User: A tryptophan on a loop marks one end of the site on this target, a DUF2441 domain-containing protein from Enterobacterales. How does the starting minibinder sit there?

Target: MNGGDDNGEGKALLIGLVFELVRRSHFPEKPSRYQSLFACEQLNEVKQFRALLAKERGDENILTAPIYEVLSWEPVHRGDMNLLNGNCPVLELYHRAHLYWSGEPAPVKKGKEEEKPFWELLIPLPVVFGHRVPEPMEPSSA

Starting binder: MTEEVEIEAYEDEEGYYAKLVIRDEDGNKYVVEMRTGPEDMEPIGYYLVPDPEELLDIFIENLERLGIEYEKKVKREEE

Structure prediction before any mutation:
């Protein structure tokens, strides 16, 4: 699975490796990002993610991509996607990995106190798929 | 080529189960059924499906991790 690695292949790989190494070393009870489904806890969050993804890929068809409910028996991890940004020195990336696996939000920069965490759920496979979320605001999605 | 992939979810007395529905470009319809999860599960999150083929890959990996010996019960339906 390859959630959110469109920021350049080298940076996405580096982020993935650093985060997994930190997880294995310090948070072995947390699910691996390589063996998990990425989801959002709340409907408004996944709609925000859909808009971001459409913009990042330049693909307006993503704006109408379906959203499904997900169910699971297993413990999940809730992490701040803002920490997955590799525009930082490598040692800072290591620190961000620790914050992510601790469930801490990305630090708020001075002058940007309005920035909110952007939470994702890592849901270890296997999962149960639920119903497709009905979306009444898309009349042209025939 | 796969033109359309959907998951249809159902609830009965034994819990949830799902059908993965695949339609190819020739109009053939394939249905894969699996049963997972206890009957009382509530949704914990929302998953975005940006690419239908990713849904199929996850569904297959899901079966493998559950240790379910899946048999592709491919039912050919003309539509």
């Amino acid at each position: 699975m390859n959630g959110g690695d469109d920021n350049g292949e080298g940076k996405a790989l580096l982020i993935g490796l650093v985060f997994e190494l930190v997880r294995r070393s310090h948070f072995p009870e947390k699910p691996s990002r390589y063996q998990s489904l990425f989801a959002c806890e709340q409907l408004n969050e996944v709609k925000q993610f859909r808009a971001l993804l459409a913009k990042e890929r330049g693909d307006e068809n993503i704006l109408t991509a379906p959203i499904y409910e997900v169910l699971s028996w297993e413990p999940v991890h809730r992490g701040d996607m803002n920490l997955l940004n590799g525009n930082c020195p490598v040692l800072e990336l290591y620190h961000r990995a620790h914050l992510y696996w601790s469930g801490e939000p990305a630090p708020v920069k001075k002058g940007k106190e309005e920035e909110k965490p952007f939470w994702e759920l890592l849901i270890p496979l296997p999962v149960v798929f639920g119903h497709r979320v009905p979306e009444p605001m898309e009349p042209s999605s025939a | 080529m796969t033109e359309e992939v959907e998951i249809e979810a159902y609830e009965d007395e034994e819990g949830y189960y799902a059908k993965l529905v695949i339609r190819d470009e020739d109009g053939n319809k394939y249905v894969v059924e699996m049963r997972t999860g206890p009957e009382d599960m509530e949704p914990i999150g929302y998953y975005l499906v940006p690419d239908p083929e990713e849904l199929l890959d996850i569904f297959i990996e899901n079966l493998e991790r559950l240790g379910i010996e899946y048999e592709k019960k491919v039912k050919r339906e003309e539509e």

Advisor: Every structure and outcome here is computed, with nothing measured at the bench. The binder's fourth strand pairs with the target strand carrying Y68 and V70. A binder loop meets that tryptophan, W73, while the binder's helix and other strands cover target L125 to G130. Each mutant is compared with the parent, the best design so far.

User: Should I7->V with Y46->W go into affinity maturation?

Advisor: No; the pair is predicted to undermine binding. In the parent, binder I7 touches target Y68 and F129, and binder Y46 nestles among target E41, L43, V46 and I67. The mutant cannot be placed reliably. Tryptophan may overfill that niche, but neither substitution is isolated.

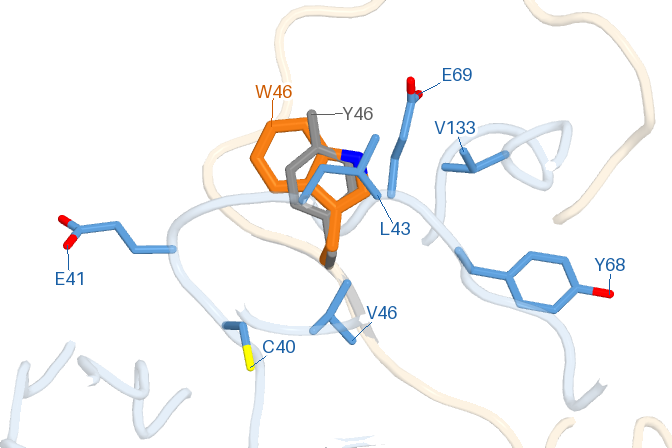
Y46->W near target C40, L43 and V46, with the old side chain gray, the new one orange and target residues blue. Dashes in these pictures mark polar contacts in a single prediction; the text counts only contacts that most of the models share.

User: Do A9->P, Y47->L and L66->V strengthen binding?

Advisor: No, predicted binding stays about the same, and so does the parent. Leucine keeps the backbone hydrogen bond to target Y68 and the contact with L37, trading V70 for F129, so a ring seems dispensable here. Binder positions 9 and 66 still meet target G130 and P126.

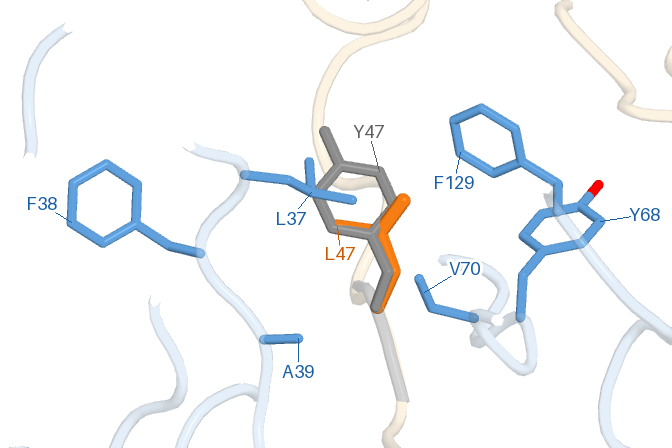
Y47->L beside target L37, Y68, V70 and F129.

User: Rate M41->L with P50->T: helps, hurts or neutral?

Advisor: It helps in the prediction, giving a new parent. Binder L41 retains target L71 and W73 and exchanges polar S72 for V128, plausibly a better match for a greasy side chain. Binder T50 touches target L53 as proline does, and may share the credit.

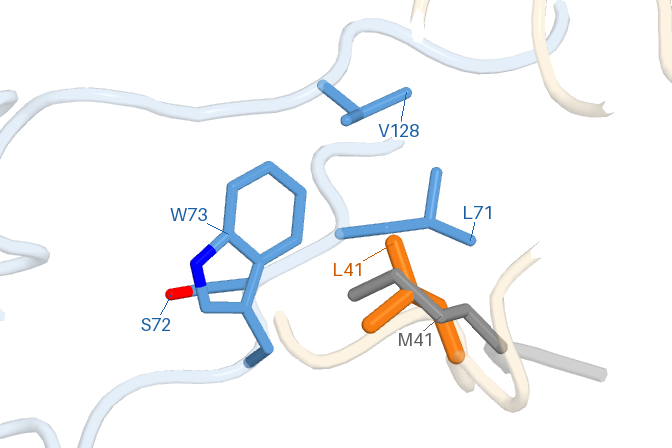
M41->L among target L71, S72, W73 and V128.

User: What's the binding outcome of I7->L, I44->M and L48->Q?

Advisor: No meaningful shift is predicted, so none is kept. Binder L7 preserves isoleucine's contacts, and M44 stays hydrogen-bonded to the target's V70 backbone while swapping I123 for V76. Binder Q48 leaves target F49 and A65 for V46, still touching R50. These look like even trades.

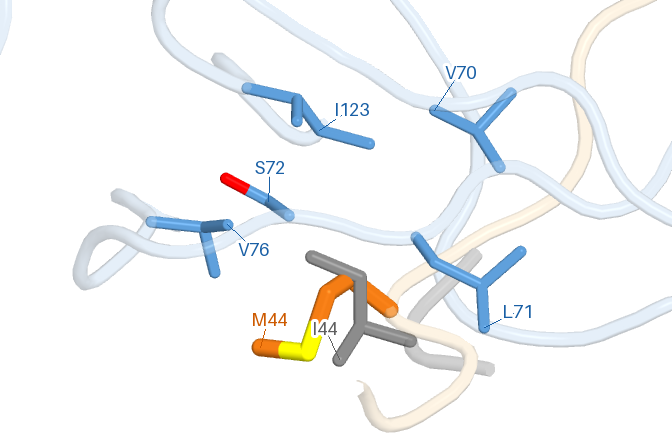
I44->M near target V70, V76 and I123.

User: Should A9->N, E42->W and N62->G go forward?

Advisor: No; they seem to undermine binding in the model. Binder N9 and W42 gain hydrogen bonds to the target backbone at F129 and S72. However, glycine gives up binder N62's hold on target P126 and V127, including a hydrogen bond, and may also loosen the helix. Binder I7 loses its bond to target Y68 too.

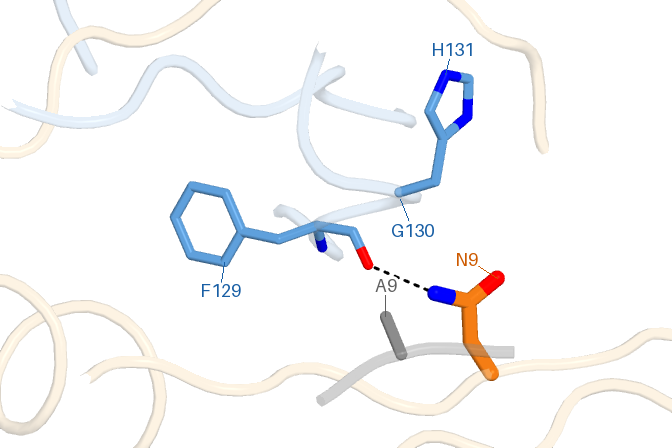
A9->N beside target F129, G130 and H131.

User: Do L41->H, I44->K and L48->W strengthen binding?

Advisor: No, predicted binding gets weaker, with no dependable placement of the binder. The parent's residues meet hydrophobic target groups: L41 at W73 and V128, I44 at I123, and L48 at F49. Polarity, charge or bulk could each disturb that fit.

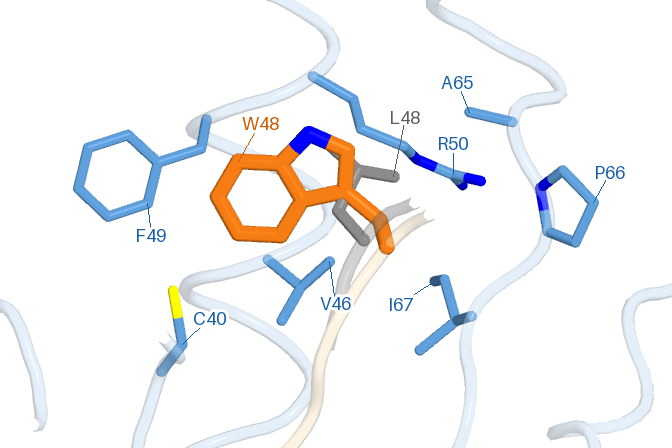
L48->W near target F49, R50 and A65.

User: How would you rate A18->N, V49->A and E53->L?

Advisor: They are predicted to help, and all pass into the parent. Binder A18 only grazes target F129, whereas asparagine rests against it and hydrogen-bonds to its backbone, a plausible source of the gain. Binder A49 preserves valine's contacts with target P66 and Y68. Binder position 53 has no lasting contact either way.

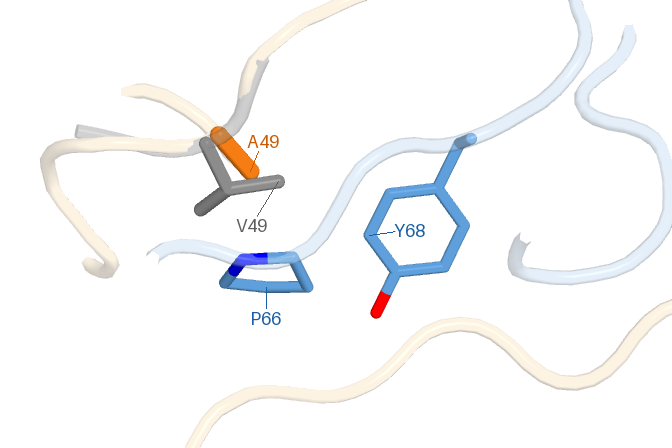
V49->A beside target P66 and Y68.

User: What comes of E42->S with Y47->Q?

Advisor: A reduction in predicted binding. Binder position 42 remains peripheral. Glutamine keeps the backbone bond to target Y68 but loses F129, which the parent's tyrosine reaches, and binder I58 loses target L37. An amide probably suits this oily patch poorly.

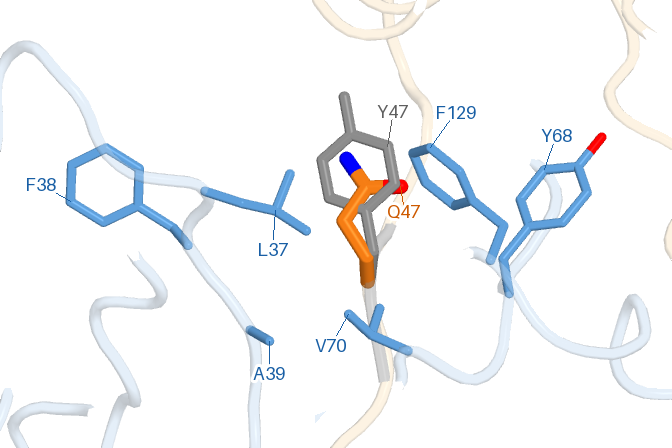
Y47->Q beside target L37, Y68 and F129.

User: Should I7->S and P43->N enter the maturation round?

Advisor: No; binding is expected to suffer. Serine scarcely reaches the target, giving up isoleucine's contacts with Y68 and F129 and the hydrogen bond to Y68. Binder N43 still meets target E69, so the lost hydrophobic cover is the likelier cause.

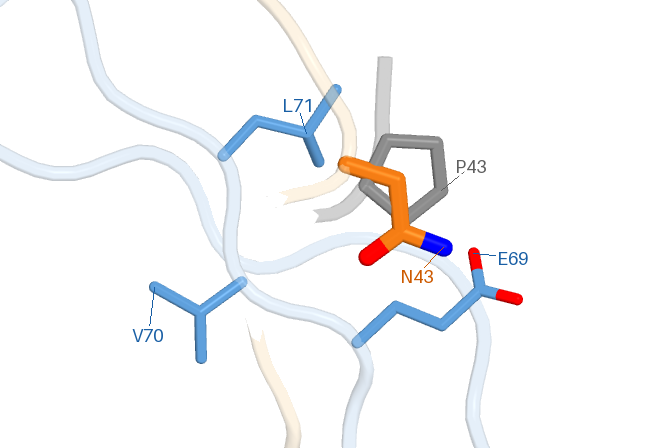
P43->N next to target E69, V70 and L71.

User: Is binding stronger with Y16->E, N18->Q and Y46->F?

Advisor: No, it is predicted to be far weaker. Binder Q18 and F46 reproduce the parent's contacts, although F46 lacks the hydroxyl. The clearest loss is binder Y16's cover over target L71 and V128, nonpolar residues that offer a charged glutamate little.

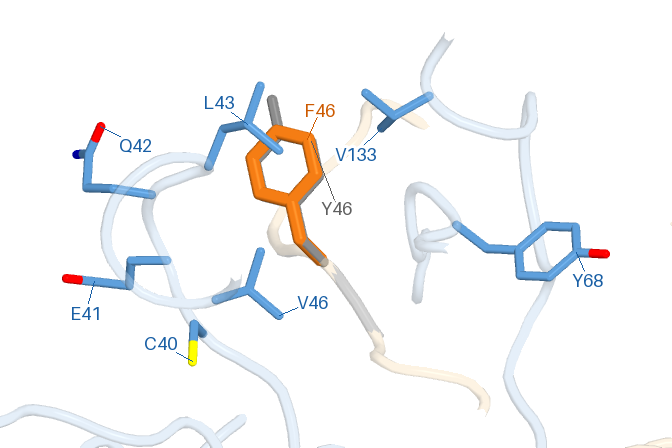
Y46->F among target C40, E41, L43 and V46.

User: Do T36->F, G45->P and Y46->F help, hurt or neither?

Advisor: They are neutral in the prediction and are not kept, though the binder shifts. Proline lacks a backbone NH, and binder position 45 loses its bond to target V70. Binder F46 takes up that bond, leaving target C40 and moving toward V76, L121 and I123, which may compensate. Binder F36 retains target W73 and V128.

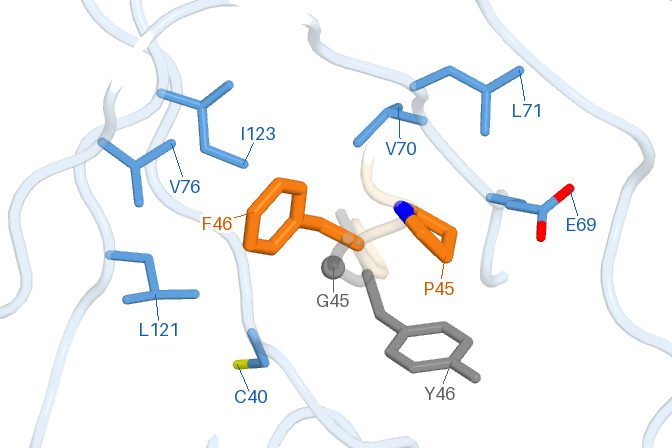
Y46->F and G45->P near target C40, V70, L121 and I123.

User: What's the outcome of L48->W with E61->W?

Advisor: A large reduction in predicted binding. Binder W48 keeps target F49 and R50 and extends to V46, L53, I62 and I67, while binder W61 still meets target L125. Binder A49 loses target Y68, perhaps through crowding, but the contacts do not explain so large a drop.

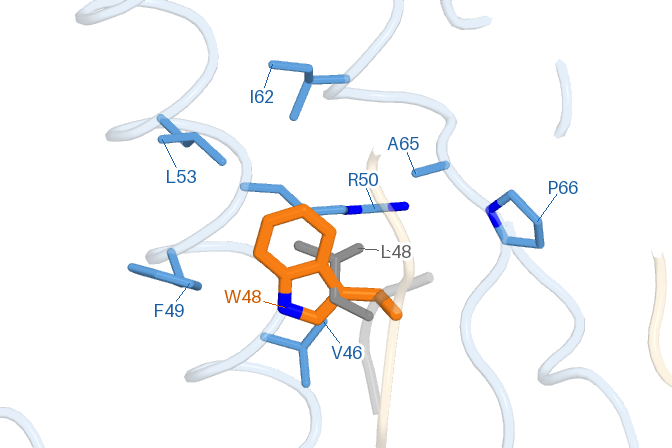
L48->W among target F49, R50, L53 and I62.

User: Should Y46->F with N62->T be carried forward?

Advisor: No; the pair appears to weaken modelled binding. Threonine touches target P126 but lacks asparagine's hydrogen bond to V127. The strand pairing also slips, with binder F46 bonding to target V70 instead of C40. Tyrosine may help fix this alignment, although one earlier F46 mutant holds it and another slips without penalty.

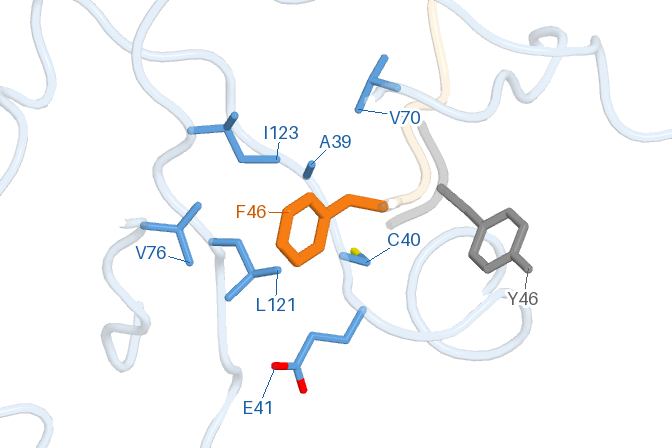
Y46->F, with the old binder laid onto the new pose, near target C40, V70 and I123.

User: Do I7->V, E42->R and P43->A strengthen binding?

Advisor: No, computed binding is about level, and the parent stands. Valine still touches target Y68 but loses the hydrogen bond and F129. Binder R42 gains a backbone bond to target S72, while A43 lets go of target E69. Valine's tolerance here points to Y46->W as the likelier problem in the first mutant.

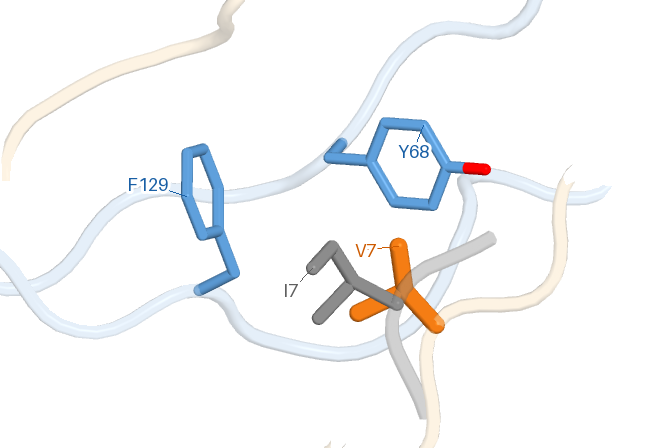
I7->V beside target Y68 and F129.

User: Rate T36->V with Y47->M.

Advisor: The pair helps predicted binding and joins the parent. Methionine keeps tyrosine's contacts with target L37, Y68 and F129, and binder V36 keeps target W73 but loses V128. Binder A9 and F59 now reach target F129, and binder E39 reaches W73. Flexible methionine may let its neighbors settle closer, though valine could contribute too.

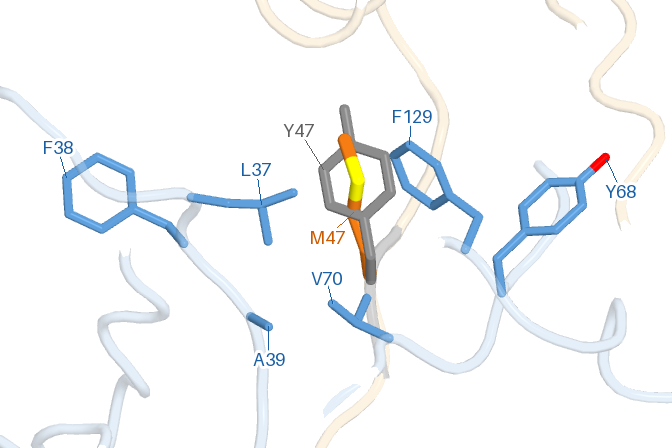
Y47->M beside target L37, Y68 and F129.

User: What happens to binding with E39->D and L41->H?

Advisor: A steep reduction is predicted. The shorter aspartate loses glutamate's contact with target W73, and histidine keeps only target L71, dropping leucine's W73 and V128. Uncovering the tryptophan from both positions probably accounts for much of it.

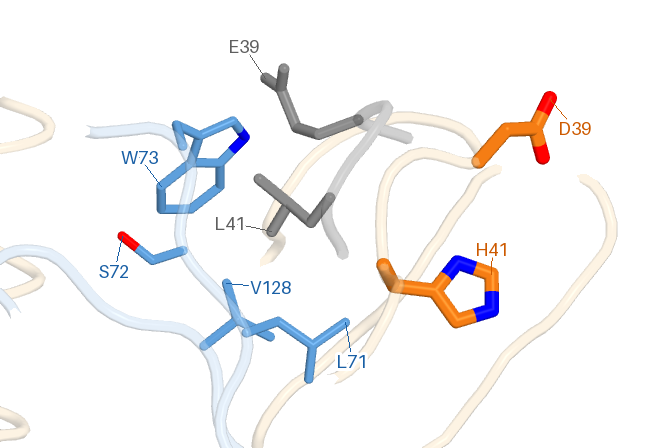
L41->H and E39->D near target L71, W73 and V128.

User: Should E42->R with I44->V go into affinity maturation?

Advisor: Yes; the pair is predicted to boost binding and is kept. Where glutamate only brushes the target, binder R42 hydrogen-bonds to the backbone of S72 and E74. Binder V44 keeps isoleucine's bond to target V70 and adds contacts with V70, L71 and V76. Since R42 also appears in a neutral mutant, the gain may depend on valine or the newer parent.

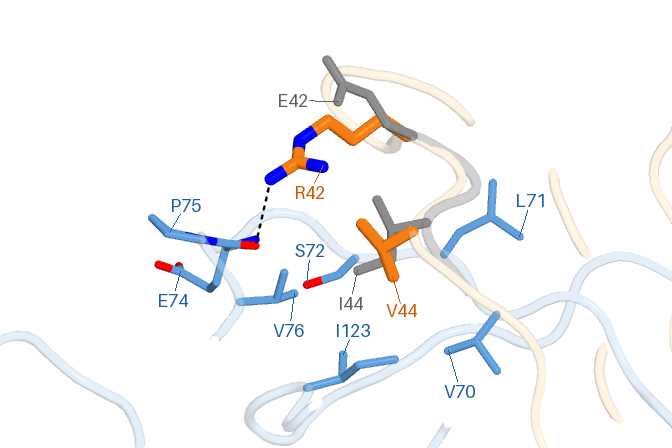
I44->V and E42->R along target V70, S72, E74 and V76.

User: Which design is best overall, and what does this target want?

Advisor: That last mutant is best, with a confidently modelled interface and far better predicted binding than the start.

Final binder: MTEEVEIEAYEDEEGYYNKLVIRDEDGNKYVVEMRVGPEDLRPVGYMLATDPLELLDIFIENLERLGIEYEKKVKREEE

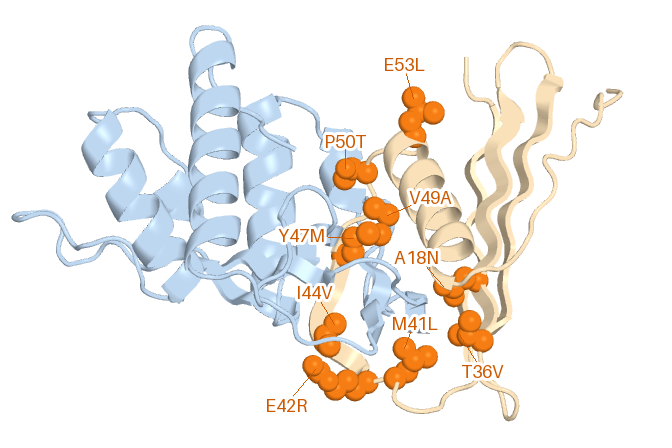
The final complex, with the target pale blue, the binder pale orange and side chains differing from the start as orange spheres.

The predictions favor a binder strand spanning positions 42 to 49, paired through its backbone with target S72, V70, C40, Y68 and P66. Along it, they favor arginine at 42 with compact valine at 44, tyrosine at 46, methionine at 47 for target L37 and F129, and leucine at 48.

The target's L71, W73 and V128 appear to want nonpolar cover from binder Y16, V36 and L41, and its Y68 an aliphatic residue at binder position 7. Binder N18 and N62 supply hydrogen bonds to the target backbone at F129 and V127.

The predictions disfavor mutants with tryptophan at binder position 46 or 48, histidine at 41, serine at 7, glutamate at 16 or glutamine at 47, and those that replace N62. Because substitutions always come in groups, each of these preferences is an inference.